Student: Which surface does this nanobody cover? The target is a thioredoxin domain-containing protein from Taeniidae.

Target sequence: MSKYEGSVQELDPHRLGQIEKQSRYSKTTHVILFYAAWCGHCEDLMSTFNEAAKVLSAKYSDIAFGKIDASKYKQELVHHDIKGYPTLMTLVDGNYKKFSGKRTLENISDFVGNSMSK

Starting nanobody: QVQLVESGGGVVQPGRSLRLSCAASGSISNIKVMGWYRQAPGKQRELVASIFIADGSTNYADSVKGRFTISRDNSKNTMYLQMNSLKPEDTAVYYCYAEAAISVDPDYVTAKYYWGQGTQVTVSS

Structure prediction before any mutation:
């Protein structure tokens, strides 16, 4: 994938921790998908999430997209309180917000845009 | 409600083998993943191996690849960890783990997690 297309980065707990520590000192909004490899709903969302990464990275310069298998890293992510899949969040200035609603490109884009403007 | 009972831990010399067992009982039909974590003194609990129930695919920590094998006996609802070529650094409490899916929403699944009590594995000369 080209750099312009806003590649979604596969994260591990170490990299997620770095992102979280840096979030209070960075203008970058992180959009993070917590998924499970066995979850069909996560597969359904993945194409829309990848498209959102492309569209929003073209629109905004201070945005990064990542995903992490929270089933695989369950113990490492116990404090994130992931109760189900998929869980989509933004991380802005050290604060997580959770997406809710119908998982369309429009709704995800609005959610991310609203997270960034505050 | 899922109960997990481990067995097979012990004290062995380096280079030897052990086989851990984890018997699952209760409401086991929704289990999607089973596996093993371990925790050595002063360290964080780490994934050792896991197996996806639907297709039998496996995941292993790099430190155990080629030495440990996770498997499952569907007829007994029992998962196994065959630990070959054991090293002192494998010394830990080993925990059986299961993740069950509970779906009450058409586009979201809730996960519930179950842990065994742990079994001690000590590898020393």
């Amino acid at each position: 994938m080209s750099k312009y297309e806003g590649s979604v980065q596969e994260l591990d707990p170490h990299r997620l921790g770095q992102i979280e520590k840096q979030s209070r000192y960075s203008k970058t909004t992180h959009v993070i998908l917590f998924y499970a490899a066995w979850c069909g709903h996560c597969e359904d969302l993945m194409s829309t999430f990848n498209e959102a990464a492309k569209v929003l990275s073209a629109k905004y310069s201070d945005i990064a997209f990542g995903k992490i298998d929270a089933s695989k890293y369950k113990q490492e992510l116990v404090h994130h309180d992931i109760k189900g899949y998929p869980t989509l969040m933004t991380l802005v200035d050290g604060n997580y917000k959770k997406f809710s609603g119908k998982r369309t490109l429009e709704n995800i884009s609005d959610f991310v845009g609203n997270s960034m403007s505050k | 409600q899922v109960q997990l009972v481990e067995s097979g831990g012990g004290v062995v010399q380096p280079g030897r083998s052990l086989r851990l067992s984890c018997a699952a009982s209760g409401s086991i039909s929704n289990i999607k993943v089973m596996g093993w974590y371990r925790q050595a003194p002063g360290k964080q609990r780490e994934l050792v191996a896991s197996i996806f129930i639907a297709d039998g695919s496996t995941n292993y920590a790099d430190s155990v690849k080629g030495r440990f094998t996770i498997s499952r006996d569907n007829s007994k609802n029992t998962m196994y960890l065959q630990m070959n070529s054991l090293k002192p650094e494998d010394t830990a409490v080993y925990y059986c783990y299961a993740e069950a899916a509970i779906s009450v929403d058409p586009d979201y699944v809730t996960a519930k997690y179950y842990w065994g009590q742990g079994t001690q594995v000590t590898v020393s000369s």

Tutor: Mostly the target's loops around W38 and K83 to P86, plus nearby H41, K74, Q75 and R103. Numbering is sequential, not antibody-style. All structures are modelled, and binding effects are predicted from them, not measured.

Student: Binder D107 makes a salt bridge and backbone hydrogen bond with target R103; A111 touches target Y85 and pairs backbones with K83. Is D107G/A111I a gain, loss, or wash?

Tutor: A predicted gain, so this mutant becomes the parent for further edits. G107 loses both bonds, while I111 keeps alanine's contacts and adds target W38. Extra hydrophobic packing may outweigh the loss, but neither edit is isolated.

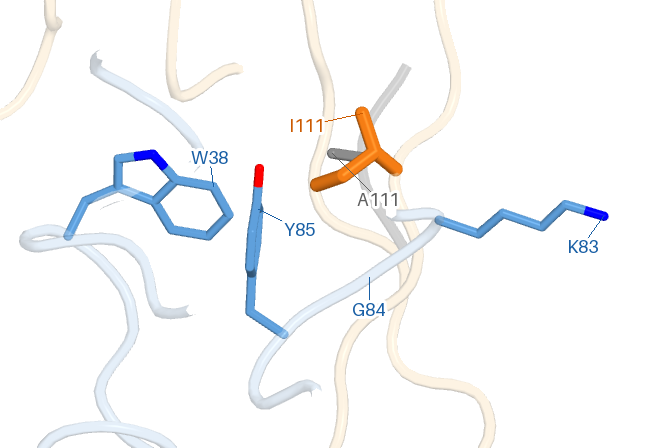
A111I is shown with target W38, K83 and Y85 (old side chain gray, new orange, target blue). Only one of the repeated predictions is pictured each time, with dashes for its possible hydrogen bonds; some don't hold up in repeat predictions, and the text doesn't count them.

Student: Binder Y113 lies against target K74 and hydrogen-bonds to it. Does Y113D make a weaker or stronger partner?

Tutor: Stronger, by prediction, and it carries forward. D113 forms a salt bridge with that lysine, suggesting that opposite charge suits this spot.

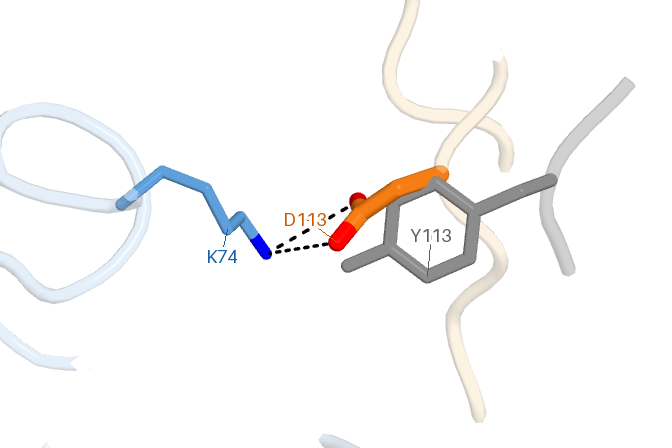
Y113D is shown beside target K74.

Student: Binder D105's backbone bonds to target H41; Y108 bonds to target G84's backbone and rests against G84, Y85, P86 and R103. Is D105K/Y108N worse at binding than the parent?

Tutor: Yes, far worse in the model. Both new residues only graze the target. Asparagine probably cannot replace the broad ring, though the charge reversal may contribute.

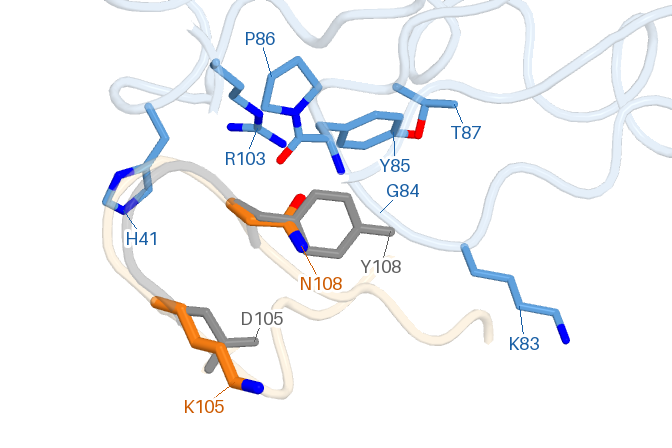
D105K/Y108N is shown with target H41, Y85, P86 and R103.

Student: Binder F52, in CDR2, touches target A37, while S103 has no stable contact. How does F52Y/S103D compare?

Tutor: It probably outperforms the parent, and replaces it. Y52 retains the contact, and binder D103 hydrogen-bonds to target H41, a plausible but unseparated source of the gain.

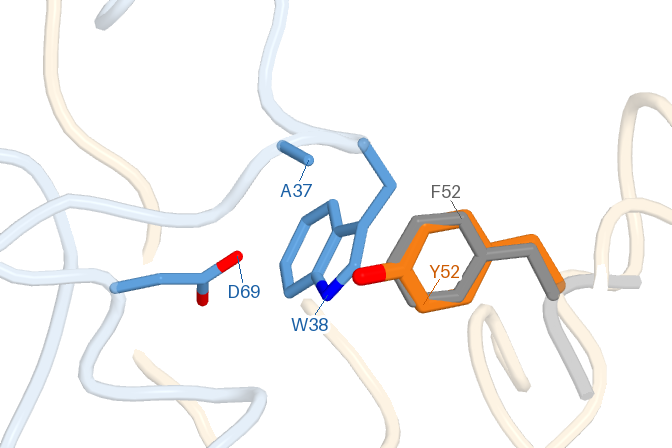
F52Y is shown with target A37, W38 and D69.

Student: Binder K32 and V33, in CDR1, touch target W38; I111 spans target W38 and K83 to Y85. K32A/V33A/I111S: gain, loss, or wash?

Tutor: A large predicted loss. A32 still reaches target W38, but A33 doesn't, and S111 trades packing and backbone pairing for a hydrogen bond to target K74. Smaller side chains likely leave the aromatic patch underfilled.

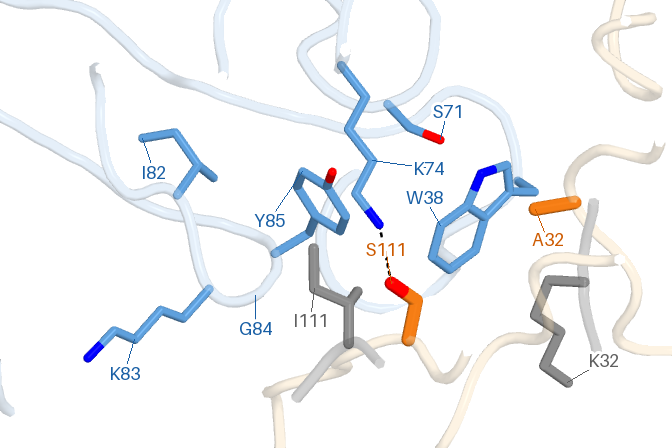
K32A/I111S is shown with target W38, K74 and Y85.

Student: Binder Y52 touches target A37, and G107 skims H41, Y85, P86 and R103 on the target. Is Y52W/G107I weaker or stronger?

Tutor: Weaker, the model suggests. W52 adds target W38 and I107 engages target R103, but binder V33 and Y108 lose those respective contacts. The added bulk may displace useful neighbours.

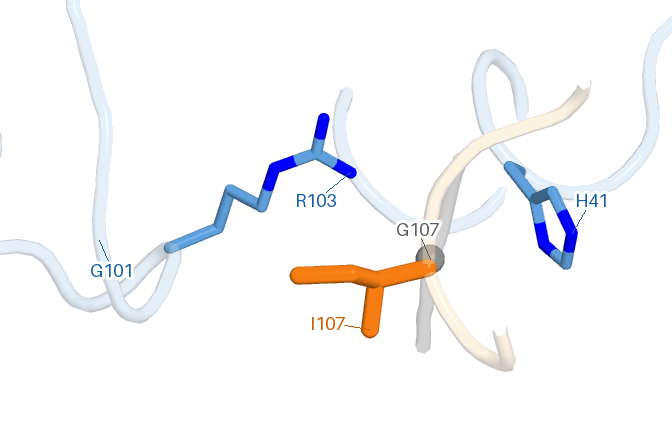
G107I is shown with target H41 and R103.

Student: Binder K32, D103 and D113 meet target W38, H41 and K74, respectively. Does K32L/D103W/D113H bind worse?

Tutor: Yes, it is predicted to be far worse. The model cannot place this mutant reliably, so contacts offer no explanation.

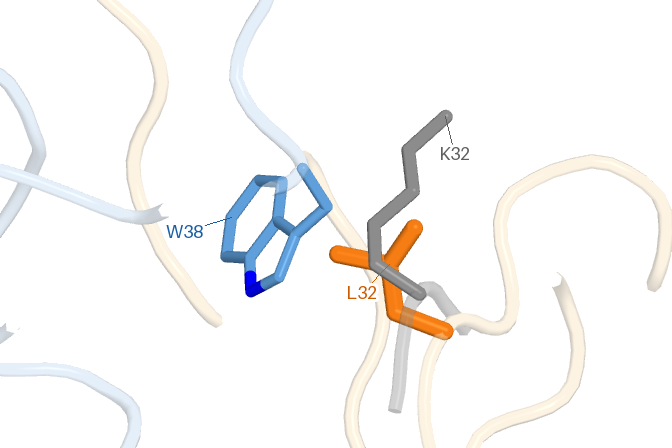
K32L is shown beside target W38.

Student: Binder P106 brushes target R103, and Y108 covers that residue and target G84 to P86. How do you rate P106A/Y108S?

Tutor: It probably underperforms the parent. A106 has no lasting contact and S108 hardly reaches the target, again suggesting that the ring matters.

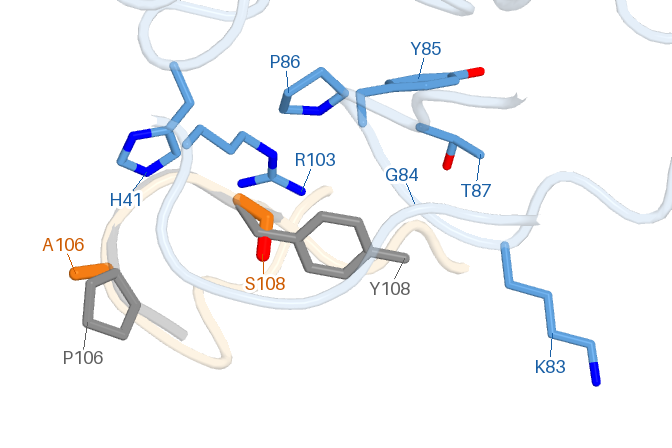
P106A/Y108S is shown with target G84, Y85, P86 and R103.

Student: Binder K32, A101 and V109 all touch target W38; V109 also packs and pairs backbones with target Y85. Quick check on K32F/A101W/V109I: gain, loss, or wash?

Tutor: A large computed loss. Those contacts persist, F32 adds target S71 and I109 adds target C39, but binder V33 leaves the target's tryptophan. Crowding is a possible cause.

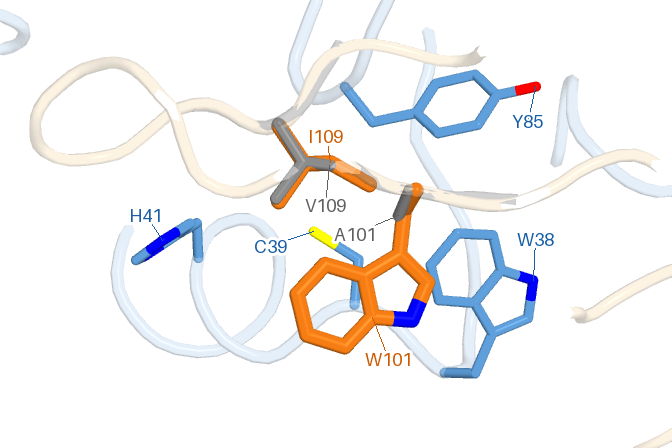
A101W/V109I is shown with target W38, C39 and Y85.

Student: Binder S57, in CDR2, has no regular target contact. Is S57Y a weaker or stronger partner?

Tutor: Neither, by prediction, so the parent stays. Tyrosine finds no steady contact either, presumably lying too far away.

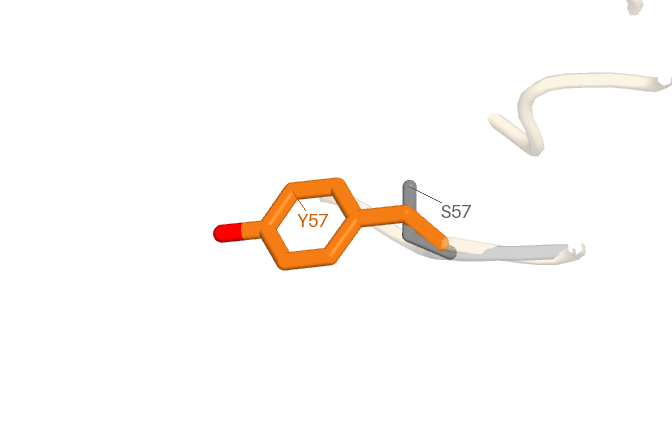
S57Y is shown with no target residue close enough to draw.

Student: Binder Y108 and I111 both lie against target G84 and Y85, bonding to the target backbone at G84 and K83, respectively. Is Y108H/I111T worse?

Tutor: Yes, predicted binding is worse. H108 keeps the packing but loses its hydrogen bond; T111 keeps its bond but stops packing against target K83 and G84. Either loss could matter.

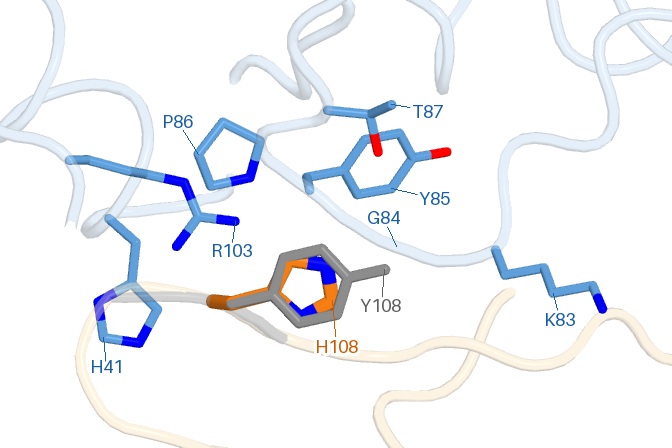
Y108H is shown with target G84, Y85, P86 and R103.

Student: Binder I28 and K112 lack stable contacts, and T110 grazes target K83 and G84. Evaluate I28T/T110K/K112F against the parent.

Tutor: It probably does better, and all three edits carry forward. K110 still only grazes, while T28 and F112 stay unengaged, so the contacts don't explain the gain.

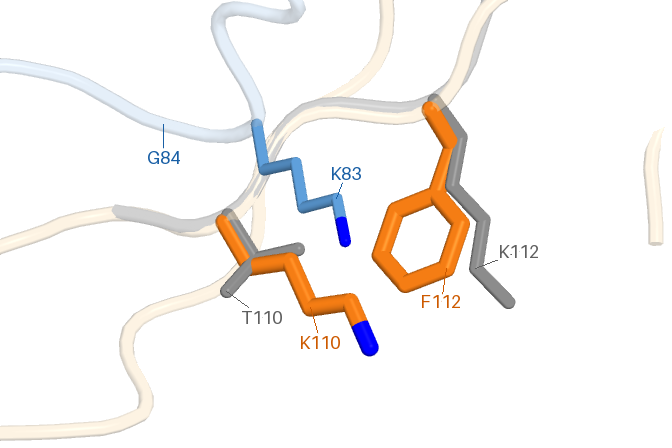
T110K/K112F is shown with target K83 and G84.

Student: Binder V109 and I111 sit against target W38 and Y85, pairing backbones with Y85 and K83. V109I/I111L: gain, loss, or wash?

Tutor: A large predicted loss, although both positions keep their contacts. I109 adds target C39, and binder E99 stops packing against target Y85. The fit may depend on exact shape, but the contacts say little.

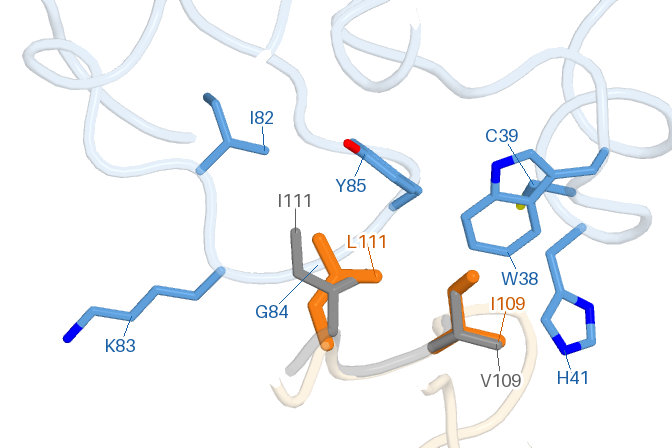
V109I/I111L is shown with target W38, C39, K83 and Y85.

Student: Binder Y52 now touches target A37 and W38, G107 makes only glancing contacts, and I111 spans target W38 and K83 to Y85. Is Y52F/G107R/I111L weaker or stronger?

Tutor: Much weaker in the model. R107's backbone bonds to target R103 and L111 keeps isoleucine's contacts, but F52 loses its packing and binder E99 lets go of target W38. Leucine is suspect, appearing in two large losses, though never alone.

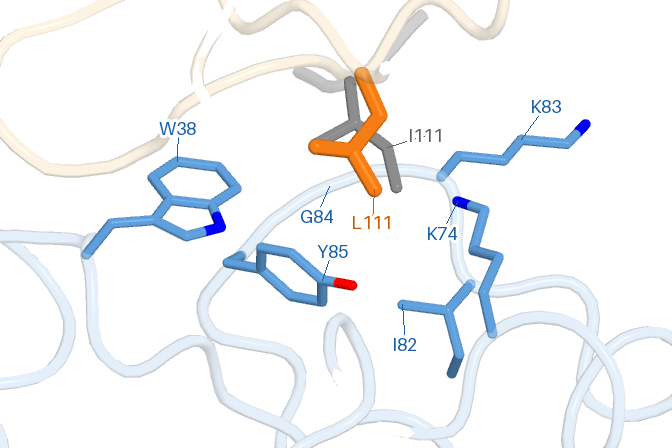
I111L is shown with target W38, K83 and Y85.

Student: Starting from those same contacts of binder I111, is I111V worse than the parent?

Tutor: No, they are predicted to be comparable, and isoleucine stays. V111 stops packing against target K83 but keeps the backbone bond and other contacts. Both side chains are hydrophobic and beta-branched, which may suit this strand-like pairing.

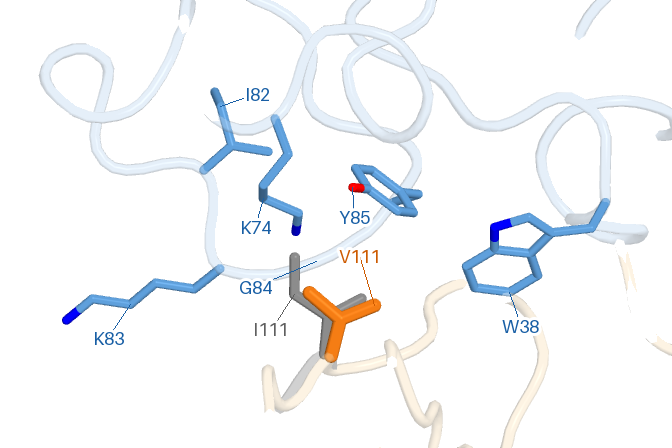
I111V is shown with target W38, K83, G84 and Y85.

Student: Binder Y97 leans on target K74, and D103 bonds to target H41. How does Y97K/D103K fare?

Tutor: It probably falls far below the parent. K97 puts positive charge near target K74, K103 touches target H41 without the bond, and binder E99 loses bonds to target W38 and S71. Repulsion plausibly contributes.

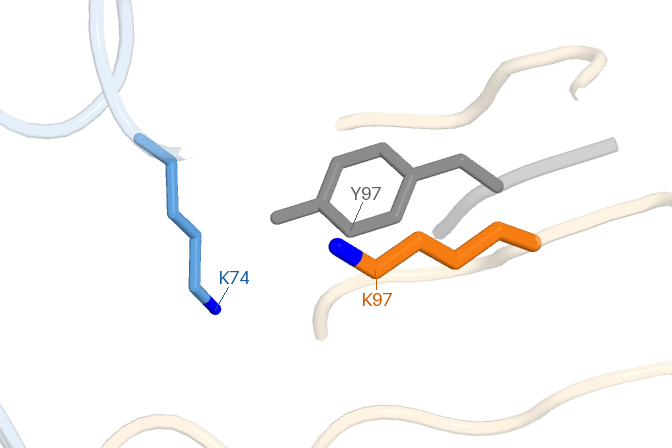
Y97K is shown beside target K74.

Student: Which design is best overall?

Tutor: The one carrying I28T/F52Y/S103D/D107G/T110K/A111I/K112F/Y113D. Its interface is confidently modelled, and its predicted binding is far better than the start's.

Final sequence: QVQLVESGGGVVQPGRSLRLSCAASGSTSNIKVMGWYRQAPGKQRELVASIYIADGSTNYADSVKGRFTISRDNSKNTMYLQMNSLKPEDTAVYYCYAEAAIDVDPGYVKIFDYWGQGTQVTVSS

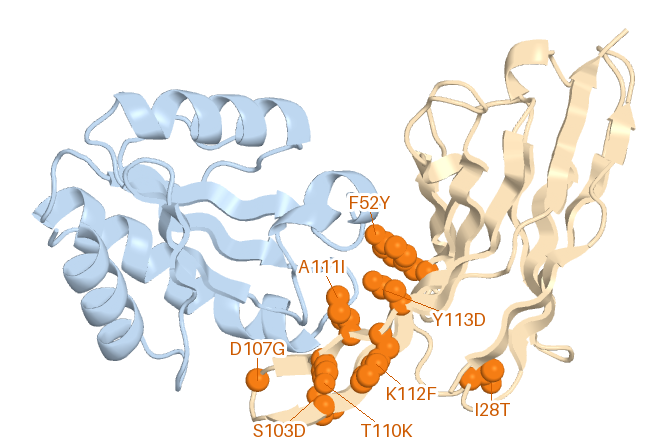
The final complex shows the target in pale blue, the binder in pale orange and changed side chains as orange spheres.

Student: What does this target want from a binder?

Tutor: The predictions favor a CDR3 that pairs backbones with target K83 and Y85, with tyrosine at binder position 108, valine at 109, and isoleucine or valine at 111. Binder K32, V33, Y52 and A101 surround target W38, while binder E99 hydrogen-bonds to target W38, S71 and Y85.

They also favor acidic partners: binder E99 and D113 for target K74, which binder Y97 rests against, and possibly binder D103 for target H41. They argue against positive charge near target K74, replacing binder Y108, and either shrinking or overfilling the side chains around target W38, though these warnings rest on combined edits.